# Minibinder design against an Xre/MbcA/ParS-like antitoxin domain

This site mixes acidic, basic and nonpolar side chains on a mostly helical surface, so a binder has to cover greasy patches without stranding the charges beside them. The target is an antitoxin Xre/MbcA/ParS-like toxin-binding domain-containing protein from Pseudomonadota.

Target sequence: MQFATVQPVLARSDLPVITDEEAAALARTTVNLFRGWELTDAEARTLLGDMAQRTWARWKTGDIGRIDRDLRARMAILMGIHKALRYLFADPARGYAWIRKPNAAFAGRSALDVMLRGEITDLIDLRAYLDAERGAW

Starting 86-residue minibinder: GDELRRELEDLLAEPRSGGNERAVYVVEEMLDFWDIARAFARAGDLSPEELREVEEELREAIELLRRDPESSSVSSLIRLLFEDFF

Predicted starting complex, target first:
């Protein structure tokens, strides 16, 4: 299977614009992704920009409300990280394990530790790292 | 793109009024799949060719569901396709 090189980095001013329907679908999928990554509620909320505990609880039941631009951008980048991991690891469980392993590229921190710093630029940086690992195919 | 989404929404009208929860669930999964594919394409994480392939597969799934609204094989197909693309 051949994979075309994907744009690896989004500048803050170039964050993707998605529709209300697309955002709601991404929110539902993000809940499932985080379940597969075995994130705690606190970790999930941090990755989503310090989402309120009550809002996150509602998302887990499928009750998706208004989704602002920052949250849409975060979800889009997180889905891109997921897609990159699915490409790099034939067994999804190995990708899930990888995000928690200490990594010299992150000064001994895990990819999850990088994401848990909580800034959208941390997500963008991880995505860029994964794009580089996929190389030119 | 919008045409496929409208077709999927039209497909929901029959099973909702008939109480066919399985068919409603399958079509709702296809709607989410399509919306996710479009979001990925906007972000540059799905090529135009890949987006076209998703649309083609979803249209085939729609035809299968129209012929057999209770089909468990369509639900299985949608899950496999989603994992192929995401």

Nothing here is measured; all structures and outcomes are predictions.

Initially, binder helix 2 lays I36, A39 and F40 against the target, while its D32 pairs with target R28, and its R38 and R42 with target E22. The binder's C-terminal end makes backbone hydrogen bonds to target H82 and R86. Every change is made in the binder, and each variant is built on and compared with the best design so far, called the reference.

1. Change: R to G at position 42. Predicted effect on the binder's hold on the target: much looser. Binder R42, in helix 2, rests against target I18 and forms a salt bridge with target E22. With glycine, the binder cannot be placed reliably. Losing these contacts is a likely cause, and glycine may also weaken the helix.

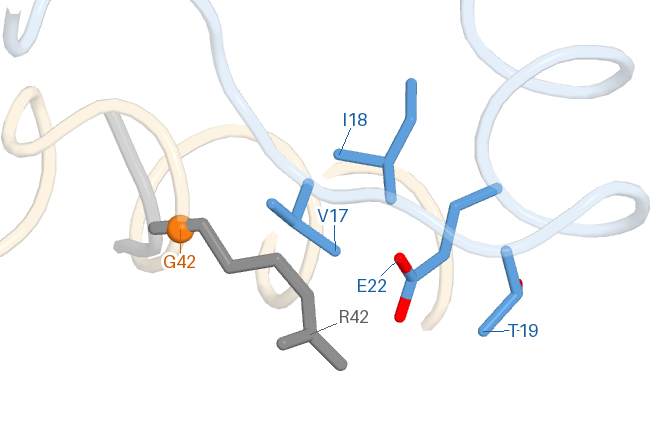
R to G at position 42, with the old side chain gray, the new residue orange, and target residues including I18 and E22 blue. Each close-up shows one of several predicted models, with close polar atoms joined by dashes; the text follows the consensus of the predictions, so the two can differ.

2. Our model estimates that I to V at position 36 boosts binding. This helix 2 residue still meets target A25 and L26 but gives up target T29, which binder F82 now touches. The smaller side chain may leave room for helix 4 to settle against the target. This variant becomes the reference.

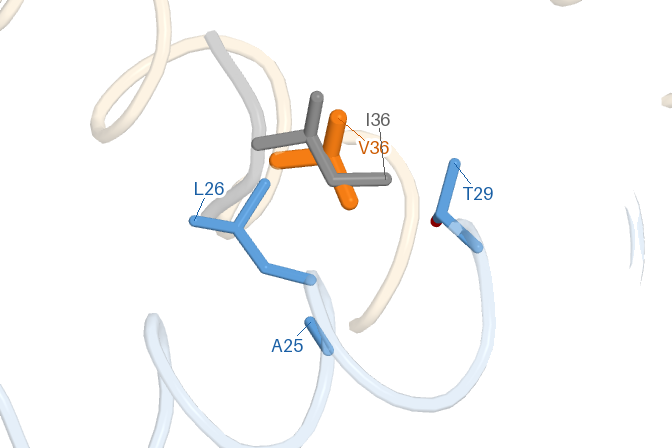
I to V at position 36, beside target A25, L26 and T29.

3. Predicted binding after F to L at position 86 deteriorates sharply. The binder's last residue keeps its backbone hydrogen bond to target H82 but loses the one to target R86, and binder F82 leaves target T29. In this reference, the ring may help position the tail.

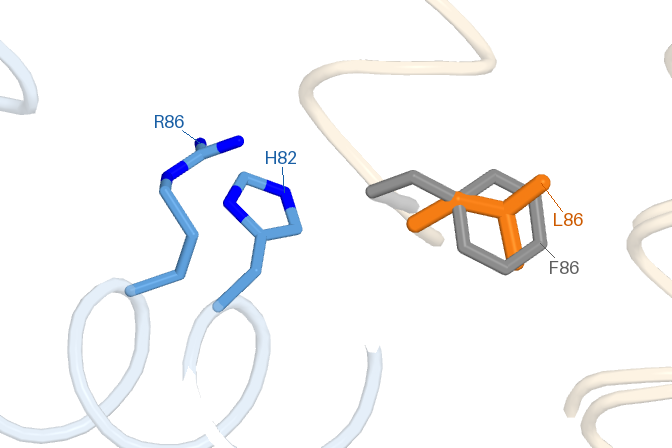
F to L at position 86, beside target H82 and R86.

4. In the variant with E to Y at position 83, modelled recognition of the target is far poorer. Glutamate, in helix 4, offers a backbone hydrogen bond to target R86. Tyrosine spreads over target H82, R86, D91, P92, G95 and Y96 and bonds to the target's F89 backbone. Meanwhile, binder R5 loses target E21, and binder D35 loses target E21 and E22, so the local gain may come at a cost across the interface.

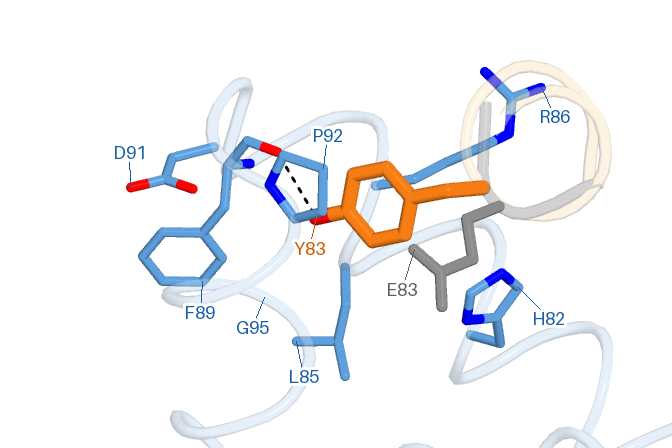
E to Y at position 83 near target H82, R86 and P92, with the old binder laid onto the new pose.

5. Changes: D to E at position 32, A to G at 39 and F to G at 82. Expected effect on the binder's hold: much looser. Binder E32 preserves the salt bridge to target R28, but G39 only grazes target L26, and G82 loses target T29. Glycines in helices 2 and 4 plausibly cost both packing and rigidity, though neither is tested alone.

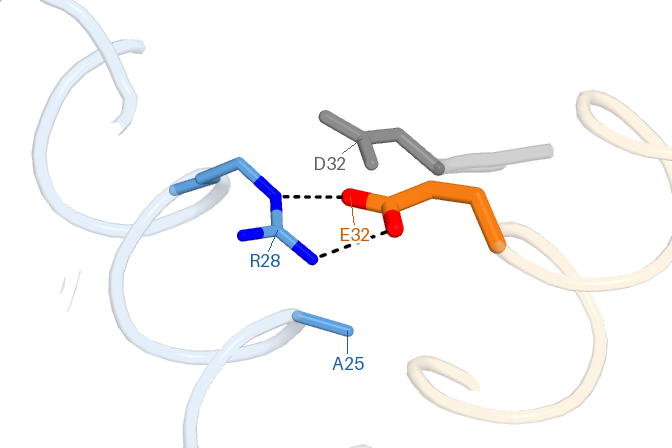
D to E at position 32, beside target A25 and R28.

6. Our model estimates that R to E at position 38, F to K at 40 and R to F at 42 greatly diminish binding. In the reference, both arginines pair with target E22, and binder F40 covers target L26, M79 and K83. The variant finds no dependable placement, perhaps because target E22 loses its positive partners and faces an acid instead.

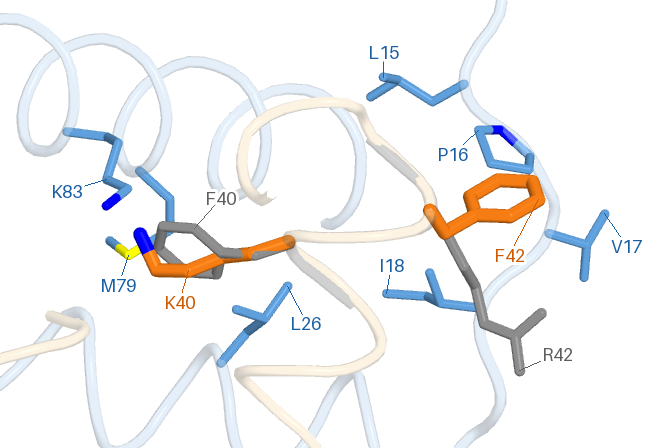
R to F at position 42 and F to K at 40 near target I18, L26 and M79, with the variant laid onto the earlier pose.

7. Computed binding after V to I at position 36 and D to M at 45 deteriorates severely, and the model cannot settle on a complex. Methionine cannot make the salt bridge that binder loop residue D45 forms with target R127. Since the starting design has a defined interface with I36, methionine is the likelier reason for the uncertain placement.

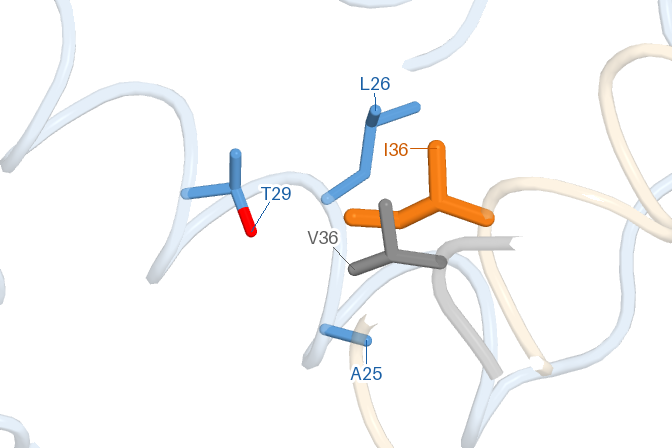
V to I at position 36, beside target A25, L26 and T29.

8. With E to Q at position 28, predicted recognition is far poorer. This helix 2 position goes from no lasting contact to brushing target R28. Binder F82 gains target L33 and M79, while binder R5 and D35 lose target E21 and binder A39 loses target L26. These mixed shifts do not explain so large a drop.

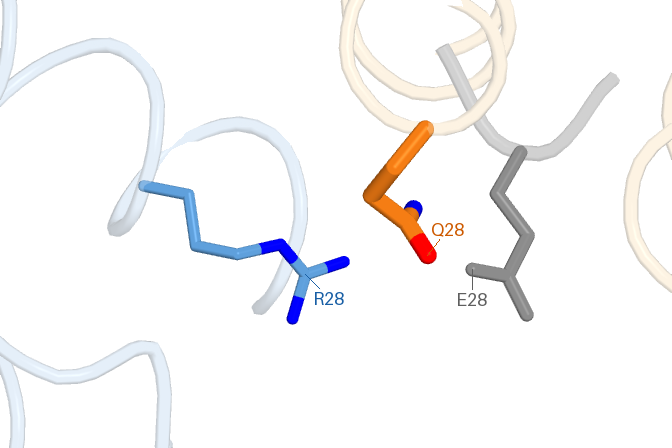
E to Q at position 28, beside target R28.

9. Changes: R to H at position 5, A to F at 43 and G to N at 44. Modelled effect on the binder's hold: much looser. Binder F43 reaches target L10, P16, I18 and A76, where alanine only skims P16. However, binder H5 hardly reaches target E21, binder N44 adds no contact, and binder A39 and F40 leave target L26. The binder's acidic E9 and D35 now lie near target E21, so repulsion may contribute.

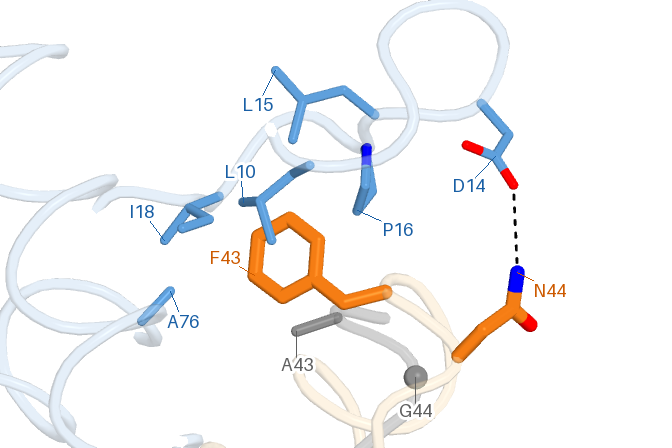
A to F at position 43 and G to N at 44, near target L10, P16, I18 and A76.

10. Our model estimates that D to I at position 35, A to L at 43 and E to Y at 83 boost binding. The binder shifts, with I35 against target E22 and A25, L43 against target P16 and V17, and Y83 against target H82, P92 and Y96. Binder R5 now pairs with target E21. Removing an acid beside target E21 and E22 plausibly eases repulsion. Tyrosine alone fares badly in variant 4, so its companions evidently matter. All three changes enter the reference.

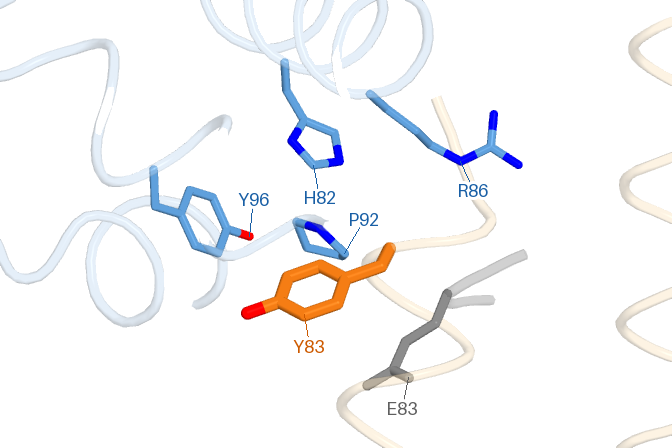
E to Y at position 83, beside target H82, R86, P92 and Y96.

11. Predicted binding after E to G at position 29, D to T at 32 and D to Y at 45 deteriorates. In a shifted pose, binder Y45 reaches target A76, M79 and G80, while binder G29 gives up a faint contact with target N32. The salt bridges from binder position 32 to target R28 and from binder E50 to target K83 disappear, which may outweigh the new packing.

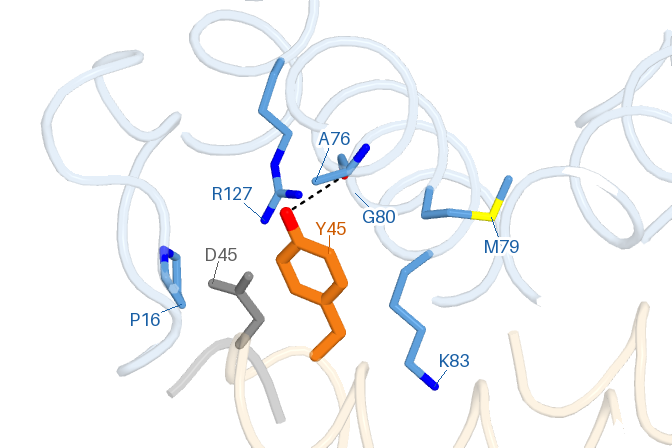
D to Y at position 45, near target A76, M79, G80 and K83.

12. In the variant with D to N at position 32, R to Y at 42 and F to L at 82, computed recognition is far poorer. No trustworthy complex emerges. The neutral replacements cannot form salt bridges with target R28 and E22, a plausible cause, although the ring lying on target L33 and H82 is removed too.

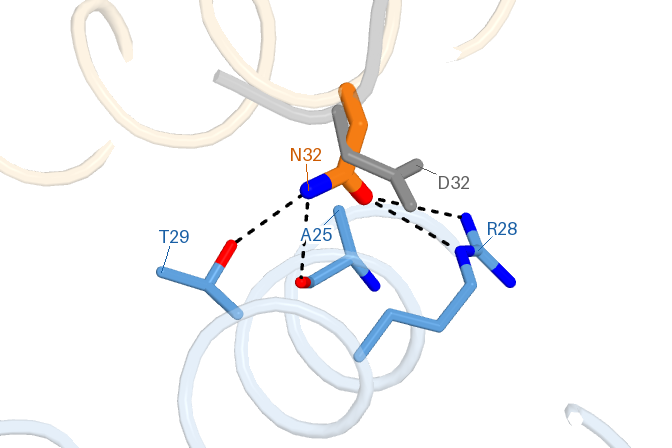
D to N at position 32, near target A25, R28 and T29.

13. Changes: E to Q at position 28, D to K at 84 and F to L at 86. Predicted effect on the binder's hold: tighter. Binder K84 keeps the backbone bond to target R86, binder Q28 and L86 make only glancing contacts, and binder Y83 gains target D91 and the target's F89 backbone. The glutamine and leucine each fare badly alone in an earlier reference, and the contacts do not clearly explain the reversal. All three are carried forward.

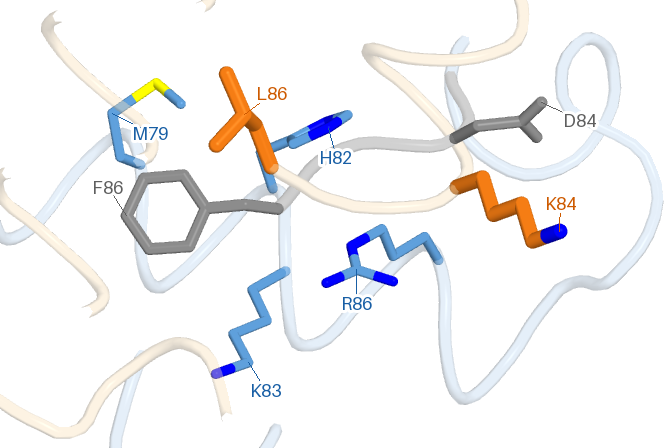
F to L at position 86 and D to K at 84, near target M79, H82, K83 and R86.

14. Our model estimates that E to M at position 29, A to M at 39 and F to K at 40 leave binding about the same. Binder M29, like glutamate, only brushes target N32. Binder M39 adds contact with target I18, whereas K40 largely gives up phenylalanine's packing against target R12 and M79. Gain and loss may cancel, and the reference stands.

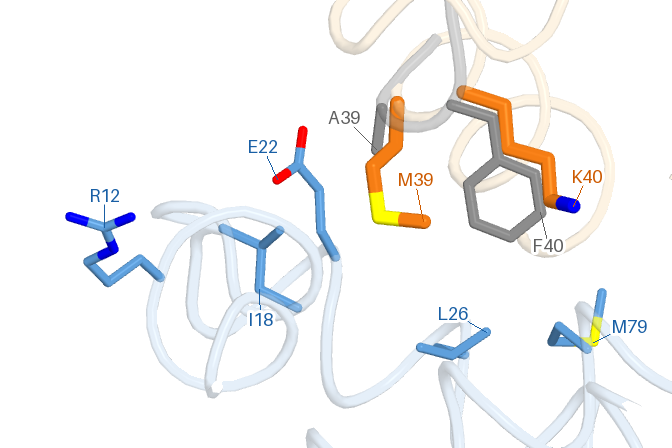
A to M at position 39 and F to K at 40, near target R12, I18, E22 and M79.

15. Expected binding after R to L at position 5, Y to L at 83 and K to D at 84 deteriorates. Binder helix 1 loses its salt bridge to target E21, and binder L83 replaces tyrosine's broad footprint with a backbone bond to target H82. New salt bridges, including binder D84 to target R86, apparently do not compensate.

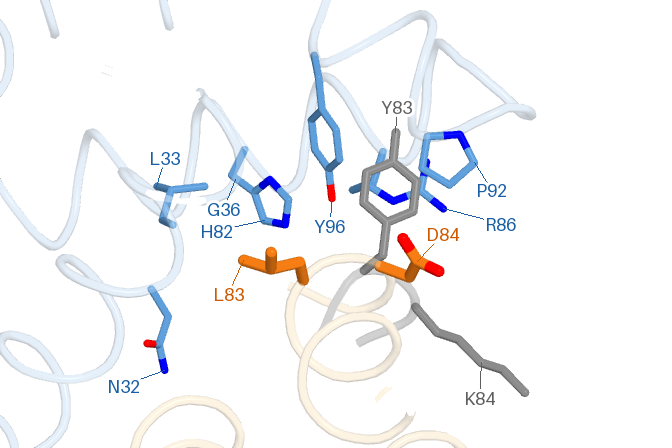
Y to L at position 83 and K to D at 84, near target H82, R86, P92 and Y96.

16. With D to V at position 32, F to M at 82 and Y to K at 83, modelled recognition is far poorer. The binder moves: V32 cannot pair with target R28, M82 leaves target T29, L33, M79 and H82, and K83 makes only a backbone bond to target R86. Helices 2 and 4 both seem to lose support.

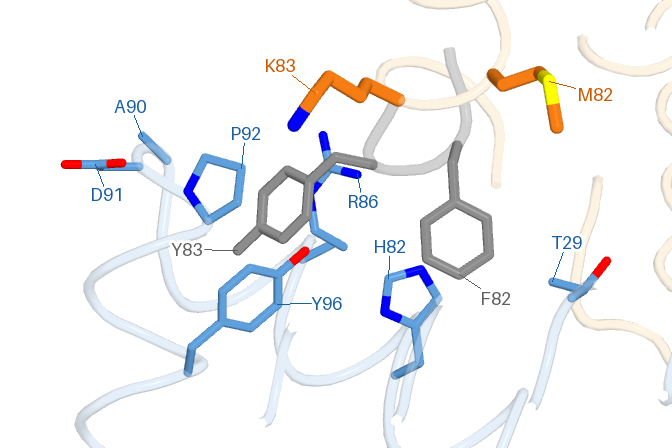
Y to K at position 83 and F to M at 82, near target T29, H82, R86 and P92.

17. Changes: Y to H at position 25 and L to I at 43. Computed effect on the binder's hold: looser. Binder H25 loses tyrosine's hydrogen bond to target R35. At the other end of helix 2, leucine lies against target L15, but isoleucine only grazes target L10. Shorter reach, altered branching or both may be responsible.

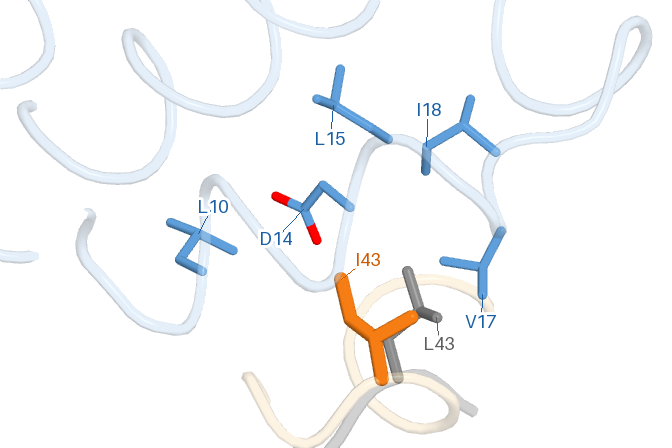
L to I at position 43, near target L10 and L15.

18. Our model estimates that Y to L at position 25, R to N at 42 and Y to K at 83 greatly diminish binding. The binder shifts and loses the hydrogen bond to target R35, the position 42 salt bridge to target E22, and the ring packing around target P92. The share of each change cannot be separated.

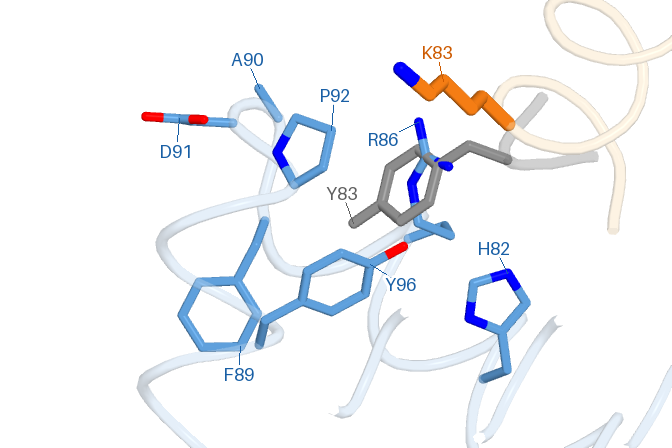
Y to K at position 83, near target H82, R86, P92 and Y96.

19. Predicted binding after E to M at position 29 and A to F at 39 improves. Binder M29 still only skims target N32, while F39 extends alanine's contact with target E22 to target I18 and A76. The pose adjusts, bringing binder F33, F40 and L46 onto target T29, G80 and K83 respectively, as binder F82 leaves target T29, L33 and M79. The ring plausibly fills spare nonpolar space, though it is not tested alone. Both changes are kept.

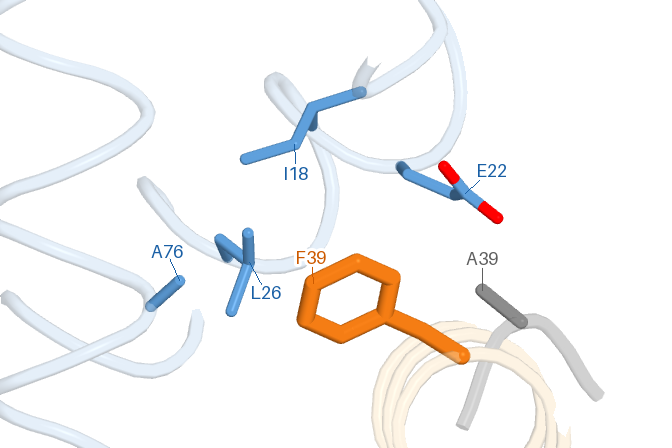
A to F at position 39, beside target I18, E22, L26 and A76.

Variant 19 is the best design overall. It is predicted to bind far better than the start, and its interface is modelled with confidence. It carries Q28, M29, I35, V36, F39, L43, Y83, K84 and L86.

Final sequence: GDELRRELEDLLAEPRSGGNERAVYVVQMMLDFWIVARFFARLGDLSPEELREVEEELREAIELLRRDPESSSVSSLIRLLFYKFL

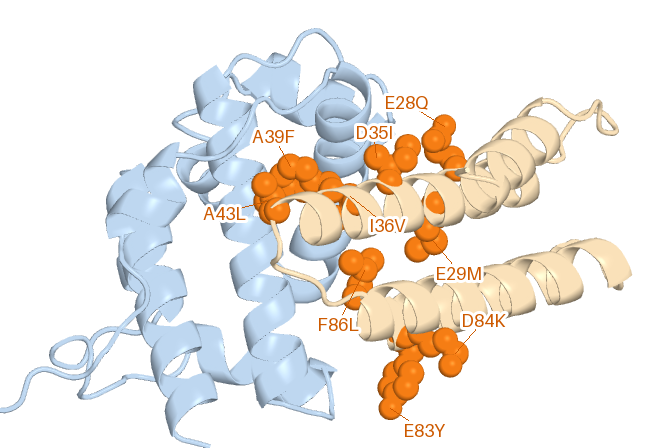
The final complex, with the target pale blue, the binder pale orange, and side chains that differ from the start as orange spheres.

The predictions favor a binder whose helix 2 presents a nonpolar face flanked by charges that complement the target. That means arginine at position 42 for target E22 and aspartate at 32 for target R28, supported by arginine at 5 for target E21. Between the charges, valine suits position 36 better than isoleucine, over target A25 and L26. The favored combinations also place isoleucine at 35 near target E22 and A25, phenylalanine at 39 against target I18 and A76, and leucine at 43 by target P16.

At the binder's C-terminal end, the predictions favor aromatic residues at 82 and 83, with backbone hydrogen bonds to target H82 and R86. Tyrosine at 83, glutamine at 28 and leucine at 86 are favored only alongside other changes. The predictions argue against removing the arginine at 42 and, on the weaker evidence of combined changes, against neutralizing position 32, putting glycine in the contacting helices, or crowding acids near target E21 and E22. A bulky addition is best avoided when it pulls the rest of the binder off the target's E21 to L26 stretch.